Fitting a nanobody to Helicobacter ClpS

How can a binder cover a hydrophobic patch without stranding the polar groups around it? That is the problem at this site on Helicobacter ClpS, the ATP-dependent Clp protease adapter protein, where nonpolar side chains on helices lie alongside histidines and an acidic loop.

Target sequence: MAMALTSSQEMTLTKISEPIMASVIILNDDYTPMDFVINILMSVFEKNQDQATQIMLEVHHKGSGVCGIYPYDIAELKLQIAREKTKTAQLPLQLELQIL

Starting nanobody (VHH): EVQLVESGGGLVQPGGSLRLSCAASGFTISSSFMSWVRQAPGKGLEWVADIFAGTPVTYYVDSVKGRFTISRDNAKKSLYLQMNSLRAEDTAVYYCAREIDPYLWSRDNFHRGQGTLVTVSS

A model of the two together, with the target as the first chain:
């Protein structure tokens, strides 16, 4: 995208900004069932079954994994939905938001 | 009674290949979360490859990705690890492992066999 005009110029300059992007991160724990994590990844983060299983295995091995990358508003909404599902299931699953 | 018996280890030169086998009994391998785990001399356990229960989905640690392939044969009740382009750092005892509790992080509750030694050396 082109820079805006330069007259009074700093007053008329339009800085074109891209949306702030964020990752939603899932953290491992000793109690959350693997199937629950797969379900969250599919239902909230719109992964297919193979993608969700792959992310779950990464969390299992590395301690964390990326659920998805979204514009900040959308990432925050998905985080809240995942947290509510986790609370309803009475599980200790932790999720975080990481601004990119 | 669960039994896992690993075989196929040996001495191989760098760049070589080996195929490890694991004979499984006492459980249904097709519906089990199965792994290959290795222990290099003086180091802890490292999960190197997984195959998830009831699916063909696999996971590999970055250091073996593209070189190792985990597979299972349900009819033969066997798990395999095909290891290609072997390197000195792949030297380890390799264990076939079955996850007992399918929780998100459960590294202390698994069955394994006695292991098979792989030595990669000139």
């Amino acid at each position: 995208m082109a820079m805006a005009l330069t007259s009074s110029q700093e007053m008329t300059l339009t800085k074109i900004s891209e949306p702030i992007m964020a990752s939603v991160i899932i953290l491992n724990d000793d109690y959350t069932p693997m199937d629950f994590v797969i379900n969250i990844l599919m239902s909230v983060f719109e992964k297919n079954q193979d993608q969700a299983t792959q992310i779950m295995l990464e969390v299992h091995h590395k301690g964390s994994g990326v659920c998805g990358i979204y514009p900040y508003d959308i990432a925050e909404l998905k985080l809240q939905i995942a947290r509510e599902k986790t609370k309803t299931a009475q599980l200790p699953l932790q999720l975080e938001l990481q601004i990119l | 009674e669960v039994q896992l018996v690993e075989s196929g280890g040996g001495l191989v030169q760098p760049g070589g290949s080996l195929r490890l086998s694991c004979a499984a009994s006492g459980f249904t391998i097709s519906s089990s979360f199965m792994s290959w785990v290795r222990q290099a001399p003086g180091k802890g356990l490292e999960w190197v490859a997984d195959i998830f229960a009831g699916t063909p989905v696999t996971y590999y640690v970055d250091s073996v990705k593209g070189r190792f392939t985990i597979s299972r044969d349900n009819a033969k009740k066997s798990l395999y690890l095909q290891m290609n382009s072997l390197r000195a750092e792949d030297t380890a005892v390799y264990y076939c492992a079955r996850e007992i509790d399918p929780y998100l992080w459960s590294r202390d509750n698994f069955h394994r066999g006695q292991g098979t030694l792989v030595t990669v050396s000139s």

All structures and binding effects here are computed, not measured. Numbering runs sequentially along each chain and follows no antibody scheme. Each mutant is built on and compared with the baseline, meaning the best design so far, and substitutions are always in the binder.

Mutant 1. L104I changes a CDR3 leucine that rests against target N28, T32, V37 and V59, with backbone hydrogen bonds to T32 and H60. The mutant's predicted affinity sinks below the baseline, so leucine stays. No reliable bound structure emerges, leaving no contacts to interpret. Isoleucine branches closer to the backbone than leucine, which may be awkward in this version of the loop.

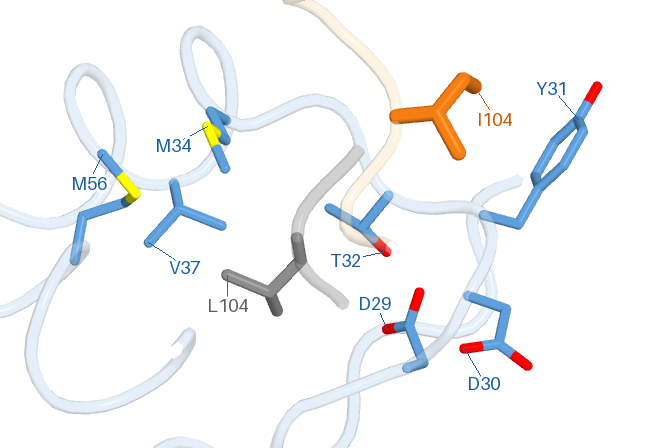
L104I overlaid on the earlier pose, with the old side chain gray, the new one orange, and target residues including T32, V37 and M56 blue. Only one of the repeated predictions is pictured each time, with dashes for its possible hydrogen bonds; the text counts only contacts that most of the models share.

Mutant 2. P102I and W105L both lie in CDR3. The proline shares a backbone hydrogen bond with target M34, while the tryptophan touches target N28, H60 and H61 and bonds backbone to backbone with D29. The prediction for the pair is no real change in affinity, and neither is kept. Both backbone bonds survive, and binder L105 leaves the histidines to lie against target N28, D29 and D30, adding a backbone bond to N28. Gains and losses may simply cancel.

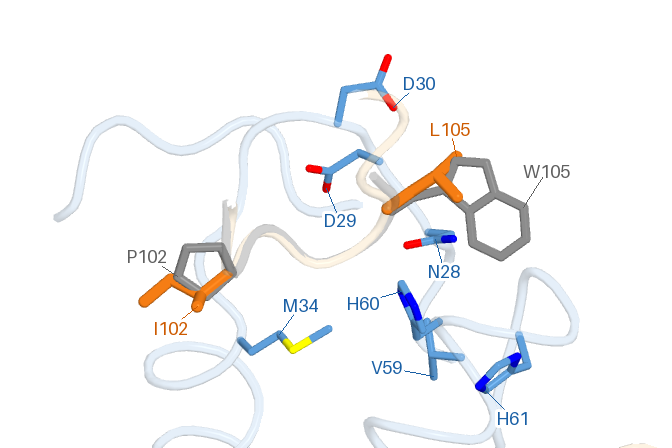
W105L and P102I near target N28, D29, M34 and H60.

Mutant 3. W105G removes that same tryptophan side chain from target N28, H60 and H61. This mutant is predicted to bind far more tightly, and it becomes the baseline. G105 keeps the backbone bond to target D29 and adds one to N28. Binder P102 and R107 now lean on target M34, and binder L104 reaches target M56, although some contact with the target histidines is lost. A small, flexible glycine plausibly lets the whole loop settle better.

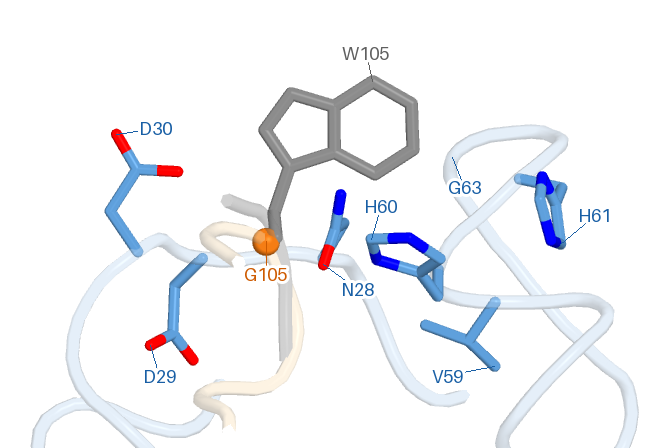
W105G beside target N28, D29, H60 and H61.

Mutant 4. L104I returns, now next to glycine, replacing a leucine that touches target N28, T32, V37, M56 and V59. The likely result is a loss in affinity, and the baseline stands. Isoleucine trades target M56 and V59 for D29 and M34. Binder G105 also loses its bond to target N28, and binder R107 leaves target M34. In this setting, the altered branching seems to seat the loop less well.

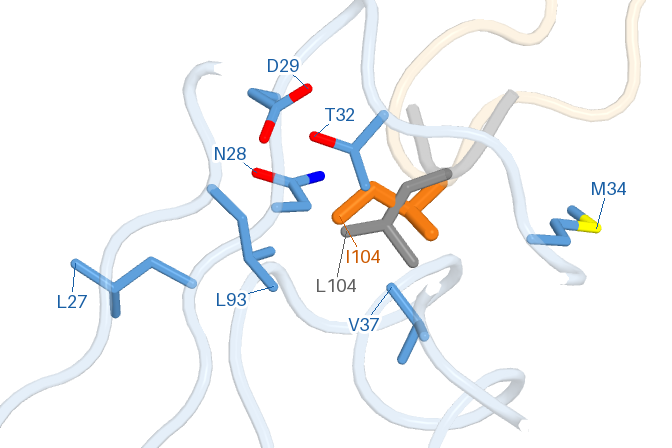
L104I among target N28, D29, T32, M34 and V37.

Mutant 5. F33Y adds a hydroxyl to a CDR1 ring touching target M34, and L104F enlarges the leucine lying against target V37, M56 and V59. Predicted binding is severely impaired, so both are dropped. Yet binder Y33 hydrogen-bonds to target H60, and binder F104 extends to target I26 and L93. Meanwhile, binder P102, Y103 and R107 lose packing around target T32 and M34. The larger ring may displace its own loop, though the substitutions cannot be judged separately. New contacts alone do not guarantee a better fit.

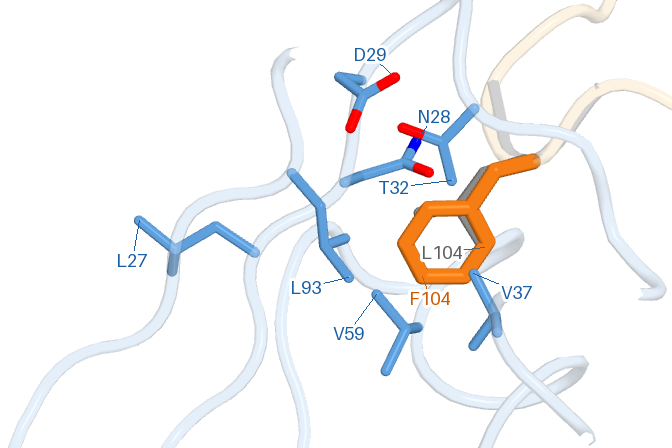
L104F with target N28, T32, V37, V59 and L93.

Mutant 6. D50S and F52S shorten two CDR2 residues: an aspartate that hydrogen-bonds to target H61 and a phenylalanine that covers target I38 and T53. Affinity probably falls far below the baseline, which is retained. The mutant cannot be placed on the target with confidence. Serine is presumably too short to replace the carboxylate or the hydrophobic ring, but either loss could dominate.

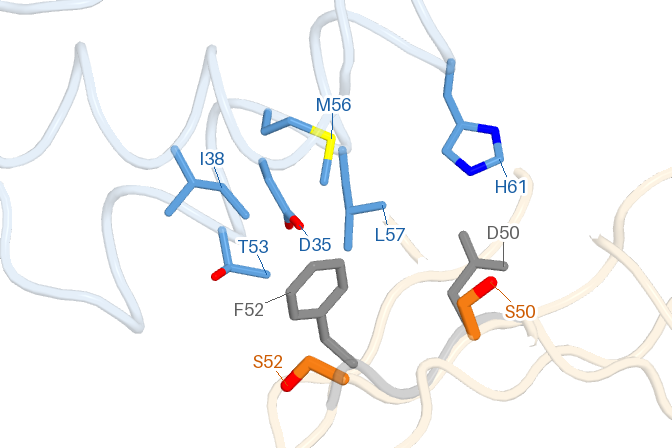
F52S and D50S overlaid on the earlier pose, near target I38, T53 and H61.

Mutant 7. P102E and Y103R replace the CDR3 proline against target M34 and the tyrosine lying along target Y31, T32 and P33. The computed verdict is a gain in affinity, and both enter the baseline. E102 preserves the contacts with target M34, while R103 touches target Y31 and hydrogen-bonds to its backbone. The loop also rearranges its backbone bonds, with binder G105 exchanging target N28 and D29 for H60. Arginine may suit the acidic target loop, and removing proline may permit the shift, but neither effect is isolated.

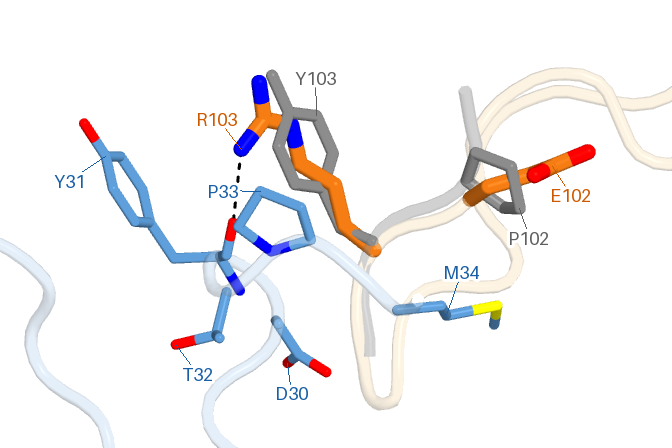
Y103R and P102E along target D30, Y31, T32, P33 and M34.

Mutant 8. L104R puts a charge where leucine meets target N28, V37, M56, V59 and H60, and S106Y enlarges a CDR3 serine that has a backbone bond to target D30. The mutant is likely to bind far more weakly than the baseline and is set aside. No dependable pose is found. Burying a charge among nonpolar side chains is a reasonable suspect, although the tyrosine could contribute.

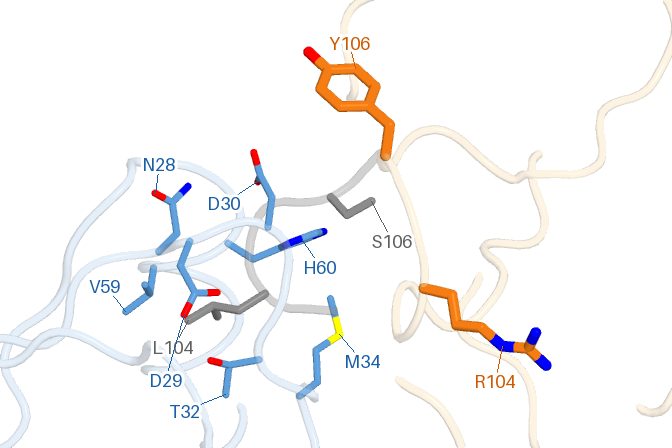
L104R and S106Y overlaid on the earlier pose, near target N28, D30, V59 and H60.

Mutant 9. E102K reverses a charge beside target M34, and G105A adds a methyl group to the glycine whose backbone bonds to target H60. This is probably a loss in affinity, and neither is carried forward. K102 keeps its backbone bond to target M34 but loses the side-chain packing. A105 turns toward target N28, D29 and D30, while binder L104 and S106 lose their backbone bonds to target D30. Even a methyl may disturb this loop, though the lysine could share responsibility.

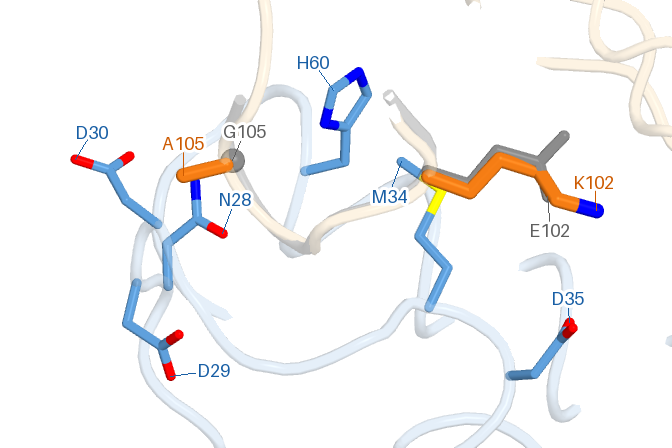
G105A and E102K near target N28, D29, D30, M34 and D35.

Mutant 10. Y59H alters a CDR2 tyrosine spanning target L57, E58 and H61, and E102I replaces the glutamate against target M34. Modelled binding is impaired, leaving the baseline unchanged. Binder H59 still touches target L57 and H61 and now hydrogen-bonds to E58. I102 retains only its backbone bond to target M34, and the CDR3 backbone slips back toward its earlier bonding pattern. The new hydrogen bond apparently fails to repay lost packing at one or both positions.

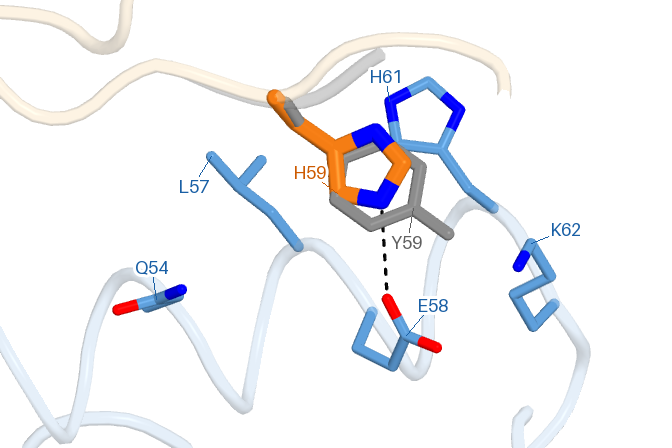
Y59H beside target L57, E58 and H61.

Mutant 11. T58N changes a CDR2 threonine that makes a backbone hydrogen bond to target Q54. Its affinity probably drops below the baseline, so threonine remains. The asparagine merely grazes target Q54 and L57, and the bond disappears. A side chain can influence where its backbone sits, and the branched threonine may help hold this strand in place.

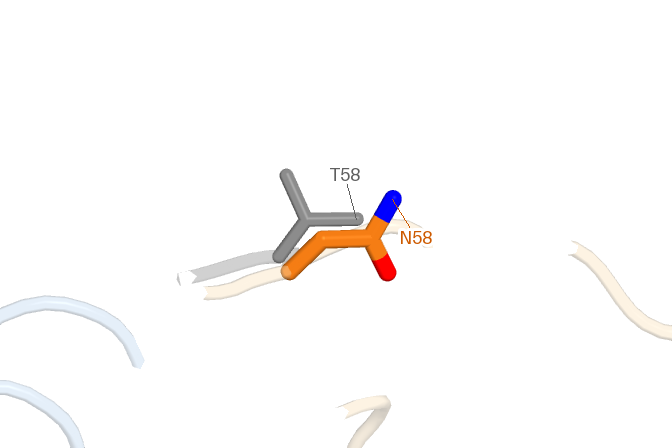
T58N, with no target residue close enough to be drawn.

Mutant 12. G105Y places an aromatic ring on the glycine bonded to target H60. The calculation gives a large loss in affinity, and glycine stays. Tyrosine lies against target N28 and D30 and makes a backbone bond with D29, while binder L104 and S106 lose their bonds to target D30. This echoes the alanine mutant, now without a second substitution, and suggests that a side chain here disrupts the loop's preferred shape.

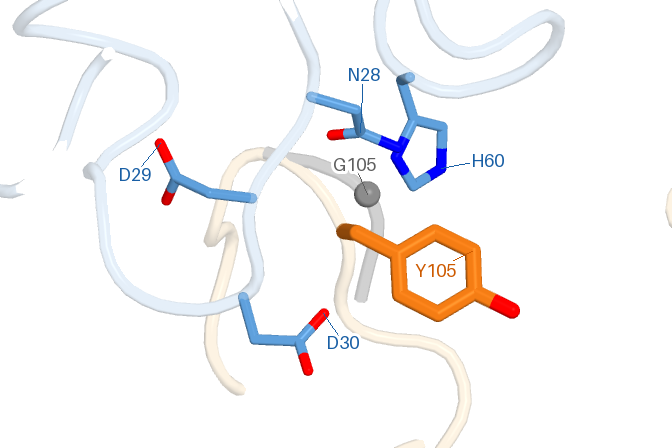
G105Y near target N28, D29, D30 and H60.

Mutant 13. G105W restores the original tryptophan in place of that glycine beside target H60. The mutant is expected to bind much less tightly than the baseline and is discarded. Tryptophan touches only target H60, binder E102 loses its hold on target M34, and binder V57 parts from target Q54. Bulk at this position seems to lever other parts of the binder away.

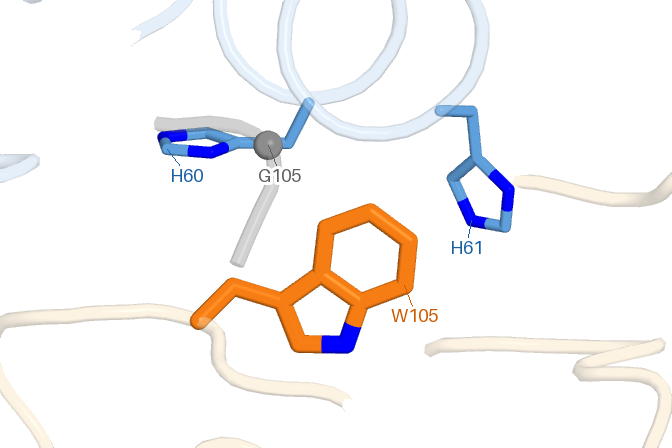
G105W beside target H60 and H61, with the old binder overlaid on the new pose.

Mutant 14. Y59N swaps the CDR2 ring across target L57, E58 and H61 for a small amide. The likely outcome is a steep loss in affinity, so tyrosine is kept. Asparagine reaches target L57 and H61 but not E58, and binder E102 loses packing against target M34. Binder W47 and R107 gain contact with target H61, apparently without compensating. As with the histidine mutant, the result fits a preference for a broad ring over this helix.

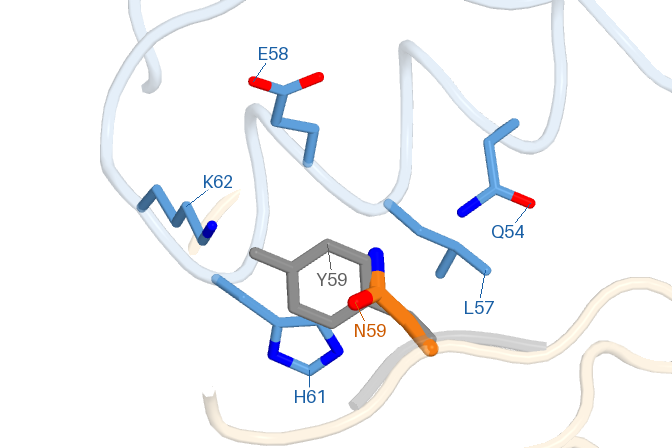
Y59N alongside target L57, E58 and H61.

Mutant 15. A53R lengthens a CDR2 alanine that has no lasting target contact, and L104I again replaces the leucine against target N28, V37, M56, V59 and H60. Predicted binding is improved, and both join the baseline. Binder R53 forms a salt bridge with target D35. I104 keeps the leucine's neighbors, including target M56 and V59 this time, and adds packing against T32. Elsewhere, binder F52 leaves target M34 and binder R103 loses its bond to target Y31. The salt bridge is an attractive explanation, since isoleucine alone fares worse on earlier baselines. However, CDR3 has since changed, so isoleucine could now be helpful, neutral or an outweighed cost.

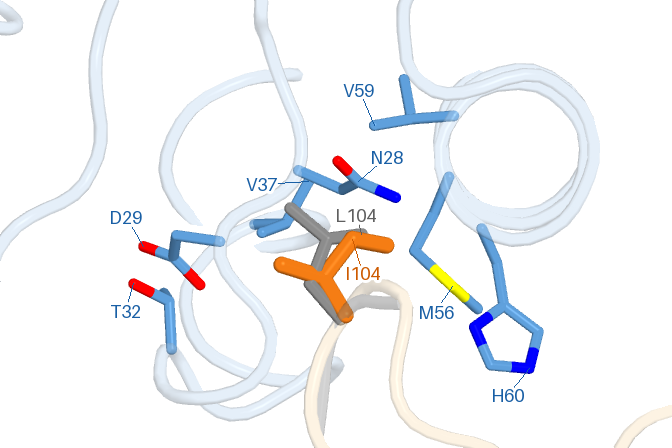
L104I among target N28, T32, V37, M56, V59 and H60.

Mutant 16. I104R replaces the isoleucine nestled against target V37, M56 and V59. Computed affinity sinks far below the baseline, and isoleucine stays. Arginine finds a salt bridge with target D29 and a hydrogen bond to the backbone of target L27, but abandons M56, V59 and H60. These polar bonds probably cannot pay for both the lost hydrophobic contact and the removal of water from a charged group.

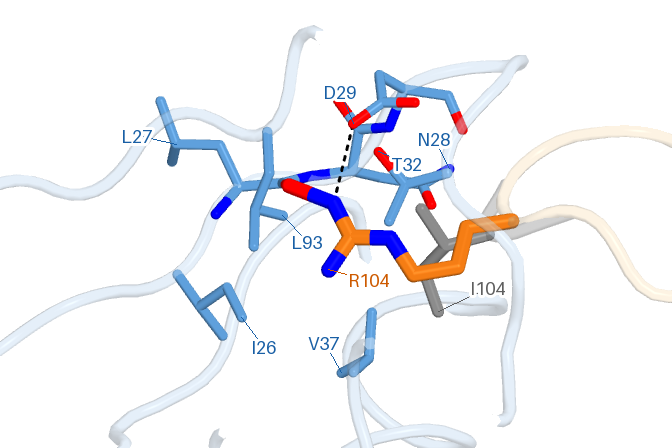
I104R near target L27, N28, D29 and V37.

Mutant 17. E99I replaces a CDR3 glutamate that makes no persistent contact with the target. The prediction is a gain in affinity, and the substitution is adopted. Isoleucine makes no persistent contact either. Elsewhere, binder W47, R103 and I104 gain contacts with target H61, D30 and D29, respectively, while some with target H60 and Q54 disappear. The contacts do not clearly explain the gain, though an indirect effect on loop shape or charge is possible.

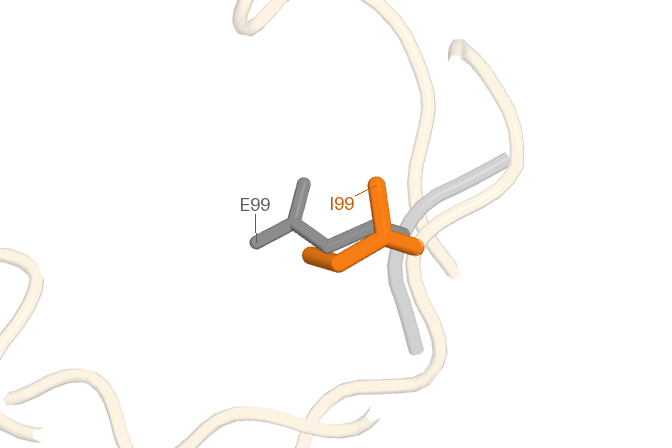
E99I, with no target residue near enough to be drawn.

The best design overall carries A53R, E99I, P102E, Y103R, L104I and W105G. It is predicted to bind far better than the starting nanobody, with a confidently modelled interface.

Final sequence: EVQLVESGGGLVQPGGSLRLSCAASGFTISSSFMSWVRQAPGKGLEWVADIFRGTPVTYYVDSVKGRFTISRDNAKKSLYLQMNSLRAEDTAVYYCARIIDERIGSRDNFHRGQGTLVTVSS

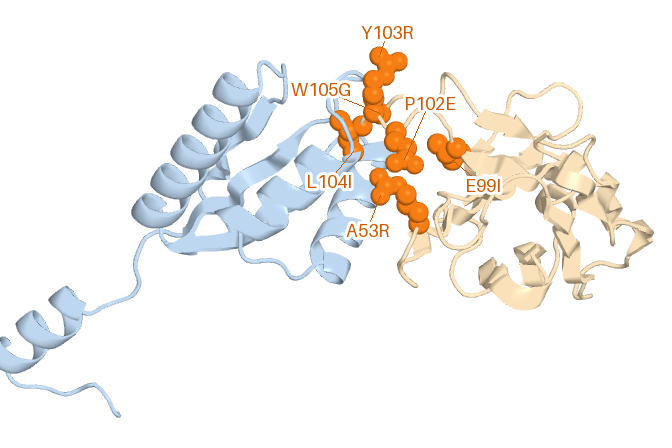
The whole final complex, with the target pale blue, the binder pale orange, and side chains that differ from the start as orange spheres.

For this target, the predictions favor a CDR3 whose backbone hydrogen-bonds along target D29, D30, T32 and M34 while a medium-sized aliphatic side chain at binder position 104 meets target V37, M56 and V59. Leucine serves there, as does isoleucine in the later design with R53. Glycine at 105 gives the clearest single gain. Binder E102 and R103 are favored as a pair, and isoleucine is preferred to glutamate at 99.

Along the target helices, the favored design keeps aromatic rings at binder positions 33, 52 and 59, with the most direct evidence for Y59, and retains threonine at 58. Polar partners complete the interface: binder D50 with target H61, binder R53 with target D35, and binder D62 with target K62. The predictions argue against arginine at 104, aromatic bulk at 105 and a smaller side chain at 59. Paired substitutions also cast doubt on phenylalanine at 104, alanine at 105 and serines at 50 and 52. Judge any new contact by what the rest of the interface gives up to make it.